# Nanobody design against the 14 kDa phosphohistidine phosphatase

The target is the 14 kDa phosphohistidine phosphatase from Lophotrochozoa.

Target sequence: MAVHTVASCQAVVTETMPGKTAPVNPKLAQVPTVQIDASGTFKYILCKIYEGNNTSDYKYIVRGTADANFHADIYDYLDANLEAEGISCECVGGGKITHDPENKSITIFGKSQAYGPANHATTAGLLEEHFSDYTSITWSD

Starting nanobody, numbered sequentially along the chain: QVQLQESGGGLVQPGGSLRLSCAASGSTFGIIAMGWYRQPPGKQREWVATIFRGGSTFYADSVKGRFAISRDNAKNTVYLQMNDLKPEDTAVYYCNAGKGKTLSWGQGTQVTVSS

Structure prediction before any mutation:
């Protein structure tokens, strides 16, 4: 099992999506990039969103909550709301997040039975931008 | 089928408060999440807040700290407490409920924040 930090993954972050995480489409920019429970251990999904069929102009988003029994429950609600706004949503994997706000730390791990493992390095990069005051954001395969 | 009815909208001065209600009826078993959305005049509908069946809540940055979403499971009703209202909060507010792959929407309630 490999454990990585966001700081140790700066070369990996440049590999993961410099041009793909900054969408040119303002409609996608309005969709929150990160929505995860404030604390605890919970399921998460990593999704690619784009308008209509324009798959070349897309954004990654992270969604996670303990209140979903399955990764698909998170996906179904997300997809239905985005579809109502003309936004396509593709789940590209899942896993779990342990969010410890007391220690300003996040750990990303595991996989979804339905969607397989997300690219946790991608998720970590998004979480670092969202939780810029956190001291430890790490993942393992 | 899930039917949703919003209520509690109205005219309020800046700095005031309103409480919106969204009552769910029909086939409510299996609702995973309920949310509030709003459509300001001349703008696209935007997400405001979400509550999951187990109580997890999420808020848009523009309302965080001012709005609170809550749920009364016995009444199948979701609330949006809106405090410190601003003219920018003027919109038609819609409730939705997610069950499986299906969304149900209410018809909306008007909130107008004006002096």
């Amino acid at each position: 099992m490999a454990v990585h930090t966001v700081a140790s993954c700066q070369a990996v972050v440049t590999e993961t999506m410099p041009g793909k995480t900054a969408p040119v489409n303002p409609k996608l920019a309005q969709v929150p990039t990160v929505q995860i429970d404030a604390s605890g251990t919970f399921k998460y999904i990593l999704c690619k969103i784009y308008e209509g069929n324009n798959t070349s102009d897309y954004k990654y988003i992270v969604r996670g909550t303990a209140d979903a029994n399955f990764h698909a429950d998170i996906y179904d609600y997300l997809d239905a709301n985005l579809e109502a706004e003309g936004i396509s949503c593709e789940c590209v994997g899942g896993g779990k997040i342990t969010h410890d706000p007391e220690n300003k730390s996040i750990t990303i791990f595991g996989k979804s039975q339905a969607y397989g493992p997300a690219n946790h390095a991608t998720t970590a990069g998004l979480l670092e931008e969202h939780f810029s005051d956190y001291t430890s954001i790490t993942w393992s395969d | 089928q899930v039917q949703l009815q919003e209520s509690g909208g109205g005219l309020v001065q800046p700095g005031g408060s309103l409480r919106l209600s969204c009552a769910a009826s029909g086939s409510t078993f299996g609702i995973i999440a309920m949310g509030w959305y709003r459509q300001p005049p001349g703008k696209q509908r935007e997400w405001v807040a979400t509550i999951f069946r187990g109580g997890s809540t999420f808020y848009a940055d523009s309302v965080k700290g001012r709005f609170a979403i809550s749920r009364d499971n016995a009444k199948n009703t979701v609330y949006l407490q809106m405090n410190d209202l601003k003219p920018e909060d003027t919109a038609v507010y819609y409730c939705n409920a997610g069950k499986g792959k299906t969304l149900s929407w209410g018809q909306g309630t008007q909130v107008t924040v004006s002096s």

All structures and binding effects described here are computer predictions, not measurements.

## Step 1: N96→P

The first substitution is N96→P in the binder's CDR3, where the asparagine hydrogen-bonds to Y77 and N81 on a target helix. Our model suggests that it greatly hinders recognition of the target, so the starting design remains the running best. No reliable binding pose emerges. Proline lacks the side-chain amide and restricts the backbone, and either change could unsettle the interface.

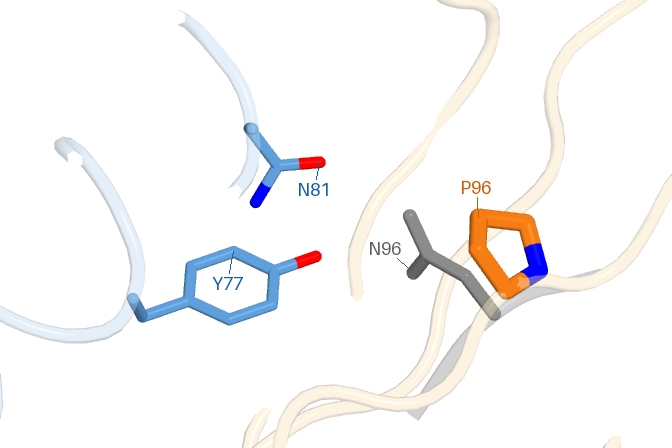
The binder's N96→P beside target Y77 and N81, with the old side chain gray, the new one orange and target residues blue. Only one of the repeated predictions is pictured each time, with dashes for its possible hydrogen bonds; the text goes by what most predictions agree on, which may be fewer bonds.

## Step 2: F52→W

In CDR2, F52 rests against target T65 and D67. When F52→W is tried, predicted binding rises sharply, and this design becomes the running best. The tryptophan keeps those contacts and also reaches D73, I74 and Y77 on the target helix. Its larger ring system probably fills space that phenylalanine leaves open, bridging separate parts of the target surface.

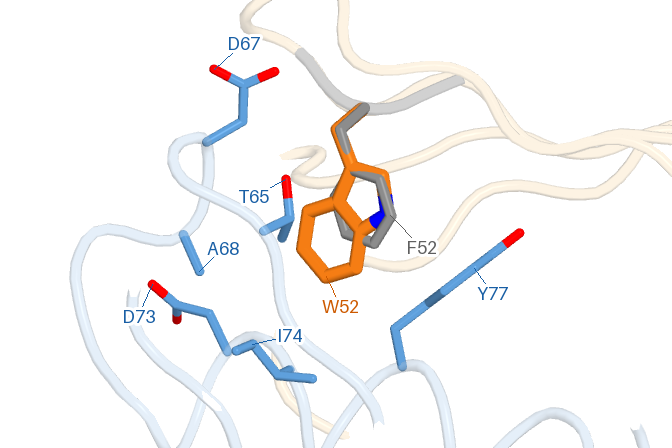
F52→W with target T65, D67, D73, I74 and Y77.

## Step 3: F58→Y

F58, also in CDR2, lies against the target strand residues Q35 and I36. With F58→Y, the modelled complex seems much more loosely bound, and F58 stays. The tyrosine preserves the packing and adds hydrogen bonds to target D37 and the backbones of D37 and G64. These contacts do not explain the loss, though burying a hydroxyl may cost more than the new bonds repay.

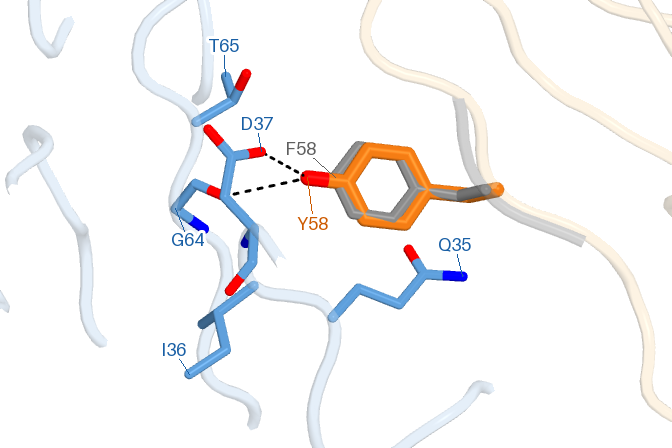
F58→Y with target Q35, I36, D37 and G64.

## Step 4: L103→Y

The CDR3 residue L103 sits against Y77, A80 and N81 on the target helix. L103→Y is predicted to weaken binding greatly, so leucine is retained. The model cannot place this variant on the target with confidence. A long, rigid aromatic side chain may not fit where the smaller, branched leucine does.

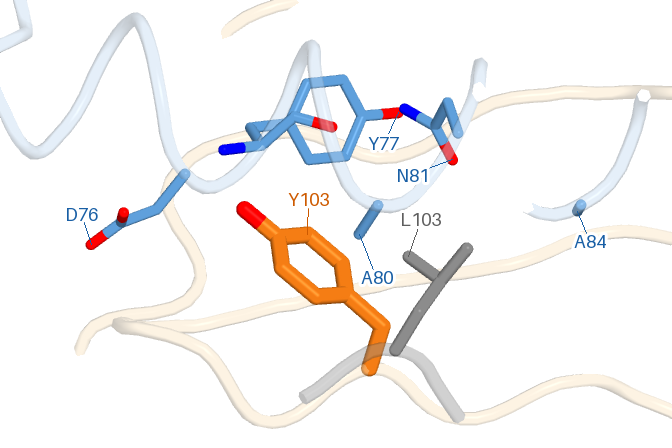
L103→Y with target Y77, A80 and N81.

## Step 5: S56→T

S56 in CDR2 hydrogen-bonds to target D37, T65 and D67, and its backbone also bonds to D67. Our model suggests that S56→T enhances recognition of the target, and it joins W52 in the running best. Threonine keeps the side-chain and backbone bonds to D67 but gives up those to D37 and T65. The gain is therefore not a matter of more bonds; the branched side chain may instead steady the loop against D67.

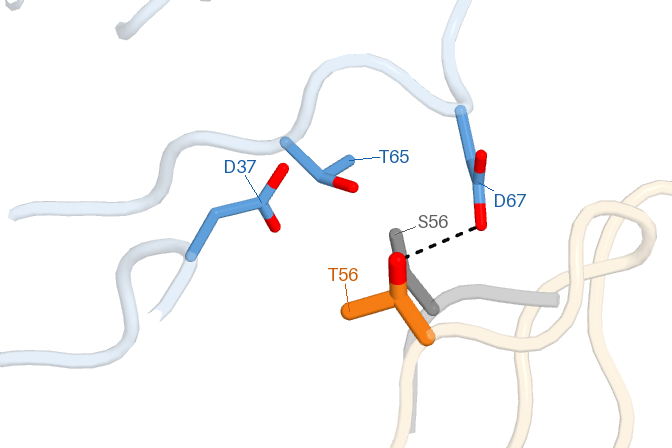
S56→T with target D37, T65 and D67.

## Step 6: G100→D

G100 in CDR3 only grazes target D76. When G100→D is tried, binding drops, per the model, and the running best is unchanged. The aspartate finds no lasting partner on the target. Elsewhere, the binder's K101 loses its salt bridge to D76, and N96 loses its hydrogen bond to Y77. This disturbance of neighbouring CDR3 contacts may account for the drop.

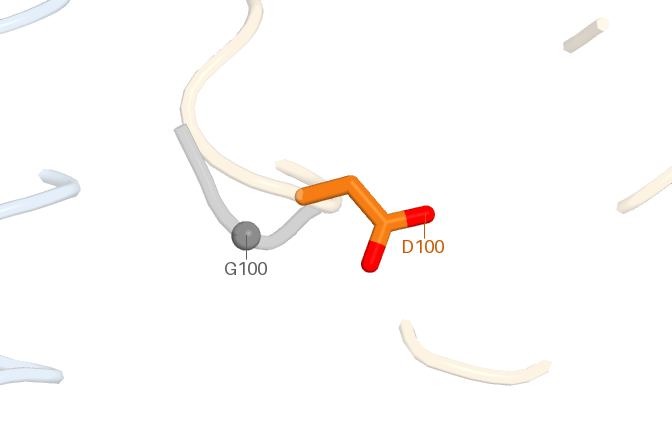
G100→D, with no target residue near enough to be drawn.

## Step 7: G98→I

Another CDR3 glycine, G98, makes only glancing contact with target Y77. With G98→I, the predicted complex seems far more loosely bound, so G98 stays.

The isoleucine does pack against Y77, while the binder's T50 gains a hydrogen bond to that tyrosine and W52 reaches target A68. However, the binder's N96 no longer bonds to Y77, L103 loses contact with it, and the G54 backbone releases target D67. The added bulk appears to displace better interactions than it creates.

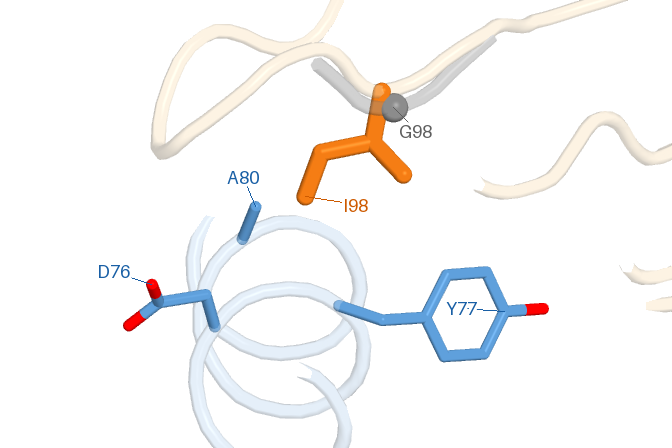
G98→I with target D76, Y77 and A80.

## Step 8: G100→S

This step returns to the binder's G100, at the fringe of target D76. G100→S weakens predicted binding and is not carried forward. Serine brushes D76 just as glycine does, so the contacts offer no explanation. Because serine is uncharged, repulsion from D76 cannot be a general account of the losses at this position.

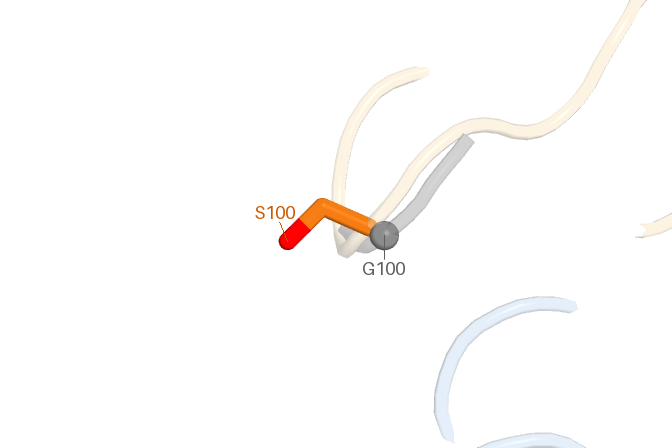
G100→S, with no target residue close enough to appear.

## Step 9: G100→N

The same glycine, with its marginal contact to target D76, now undergoes G100→N. Our model suggests that this has little effect on recognition, and the running best keeps glycine. Asparagine also only skims D76, and the binder's G54 loses its backbone bond to target D67 at no evident cost. Asparagine adopts glycine-like backbone angles more readily than most residues, so loop shape may matter more here than contact.

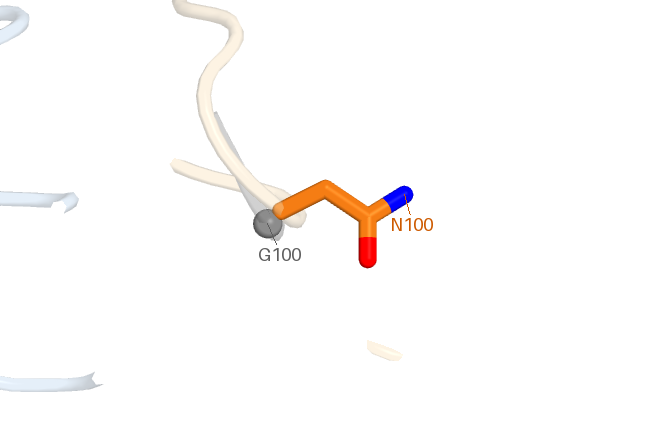
G100→N, with no target residue within drawing range.

## Step 10: L103→F

The binder's L103 contacts the helix face formed by target Y77, A80 and N81. When L103→F is tried, predicted binding falls steeply, and leucine again stays. As with tyrosine, no dependable pose is found. Phenylalanine has no hydroxyl, so the likely problem in both variants is the size and shape of the ring.

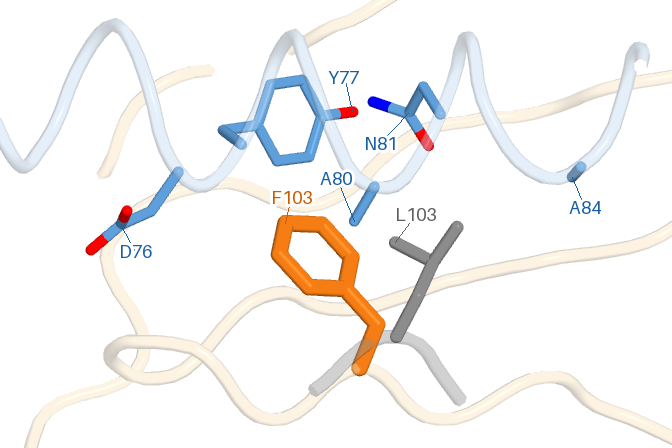
L103→F with target Y77, A80 and N81.

## Step 11: I32→L

In CDR1, I32 leans on target D73. With I32→L, the modelled complex seems about as tightly bound, and the running best retains I32. Leucine makes the same contact with D73. The two side chains match in size and are both nonpolar, and this site appears indifferent to where the branch falls.

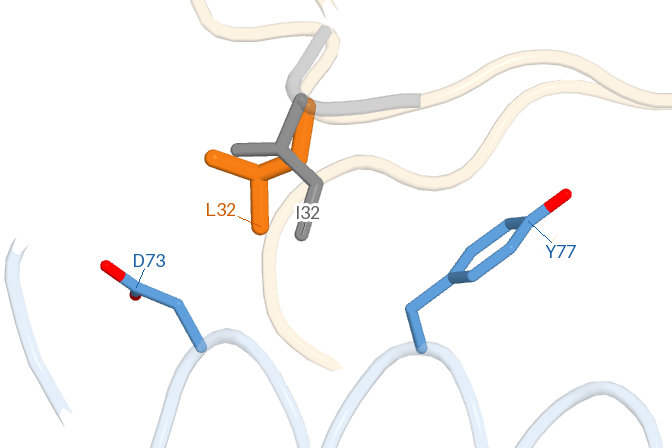
I32→L with target D73 and Y77.

## Step 12: W52→F

In the running best, W52 of CDR2 spans target T65, D67, I74 and Y77. The reversion W52→F is predicted to weaken binding markedly, so tryptophan is kept. Phenylalanine still touches T65 and D67 but falls short of I74 and Y77. This mirrors step 2 and supports the inference that reaching the helix is what makes tryptophan valuable.

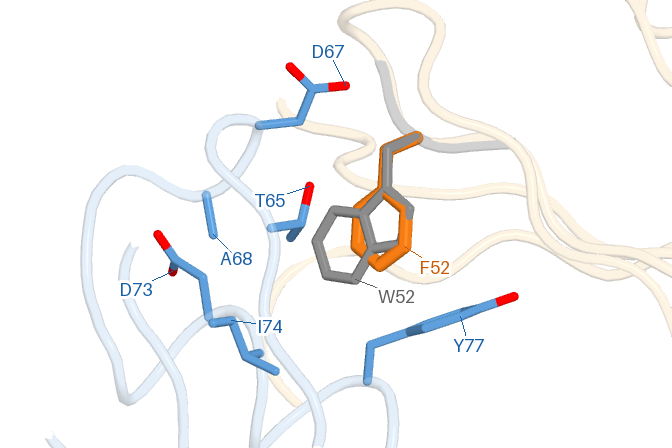
W52→F with target T65, D67, I74 and Y77.

## Step 13: R53→V

R53 in CDR2 has only a faint contact with target N69. Our model suggests that R53→V enhances recognition of the target, and it enters the running best alongside W52 and T56. Valine merely brushes target D67, so direct contacts do not explain the gain. A short, branched residue may help hold the loop in shape better than a long, flexible arginine.

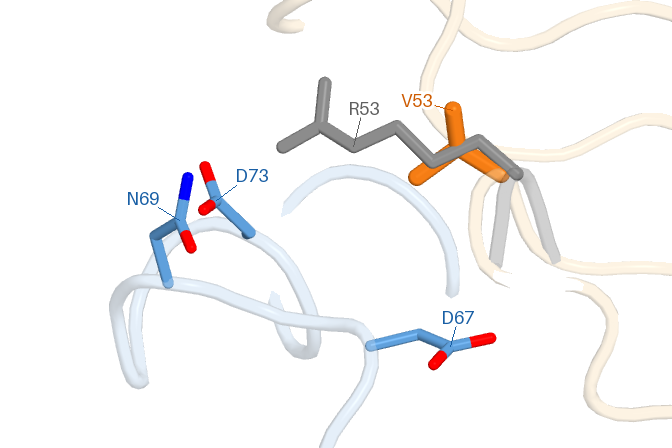
R53→V with target D67, N69 and D73.

## Step 14: W52→M

The binder's W52, lying across target T65, D67, I74 and Y77, next undergoes W52→M. Binding drops sharply, per the model, and tryptophan remains. Methionine keeps contact only with D67. Taken with the phenylalanine result, this suggests that hydrophobic character is not enough and that the site needs the broad surface of the indole ring.

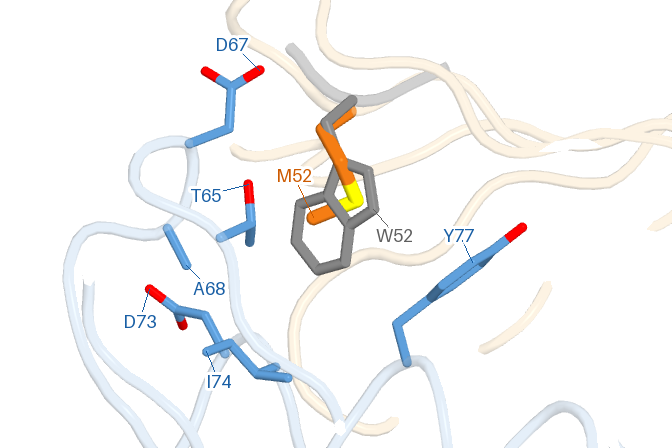
W52→M with target T65, D67, I74 and Y77.

## Step 15: N96→F

N96 in CDR3 supplies hydrogen bonds to target Y77 and N81. With N96→F, the predicted complex seems much more loosely bound, and the running best is unchanged.

Phenylalanine packs against Y77 but cannot make those bonds. Elsewhere, the binder's Y37 gains contact with target E85 and T50 bonds to Y77, while W47 loses contact with target Q35. Proline and phenylalanine both remove the amide, which points to its hydrogen bonds as the important feature.

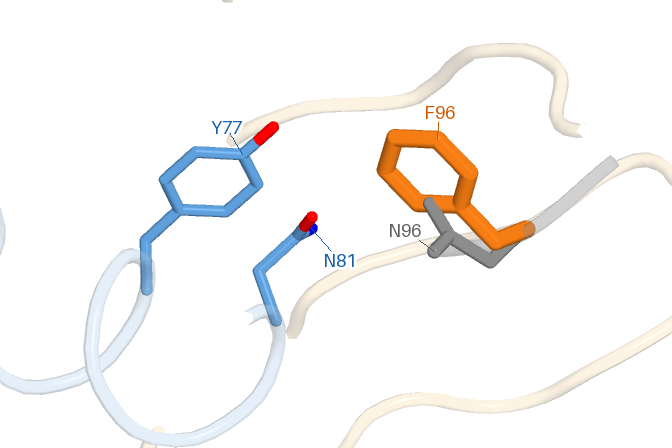
N96→F with target Y77 and N81.

## The resulting design

The best design overall carries F52→W, R53→V and S56→T, all in CDR2. It is predicted to bind far better than the starting nanobody, and its interface is modelled with confidence.

Final sequence: QVQLQESGGGLVQPGGSLRLSCAASGSTFGIIAMGWYRQPPGKQREWVATIWVGGTTFYADSVKGRFAISRDNAKNTVYLQMNDLKPEDTAVYYCNAGKGKTLSWGQGTQVTVSS

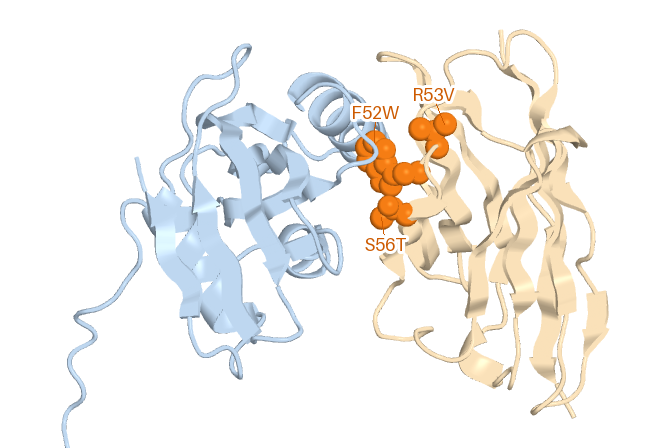
The whole final complex, with the target pale blue, the binder pale orange and the side chains that differ from the start as orange spheres.

## What this target wants from a binder

The predictions favor a binder that surrounds Y77 on the target helix and also holds the loop at D67. The binder's A33, T50, W52 and L103 all pack against Y77, while N96 hydrogen-bonds to it and to target N81. Position 52 does best with tryptophan, which links the helix to target T65 and D67. Position 96 favors the polar amide of asparagine, and position 103 favors leucine over an aromatic ring.

At target D67, the favored arrangement is backbone hydrogen bonding from the binder's G54, G55 and T56, reinforced by the threonine hydroxyl, with valine at neighbouring position 53. The binder's position 58 prefers phenylalanine to tyrosine against target Q35 and I36, while position 32 accepts isoleucine or leucine.

Other contacts persist, although no step substitutes the residues that make them. The binder's K101 and R45 form salt bridges with target D76 and E85, respectively. Its framework residue Y37 bonds to target N81, and W47 rests against target P32 and Q35.

The predictions argue against shrinking the binder's W52, removing the amide at 96, placing rings at 103 or crowding 98 with isoleucine. At 100, they favor glycine or asparagine over aspartate or serine. A new contact is no guarantee of better predicted binding, especially when it displaces those already made around target Y77.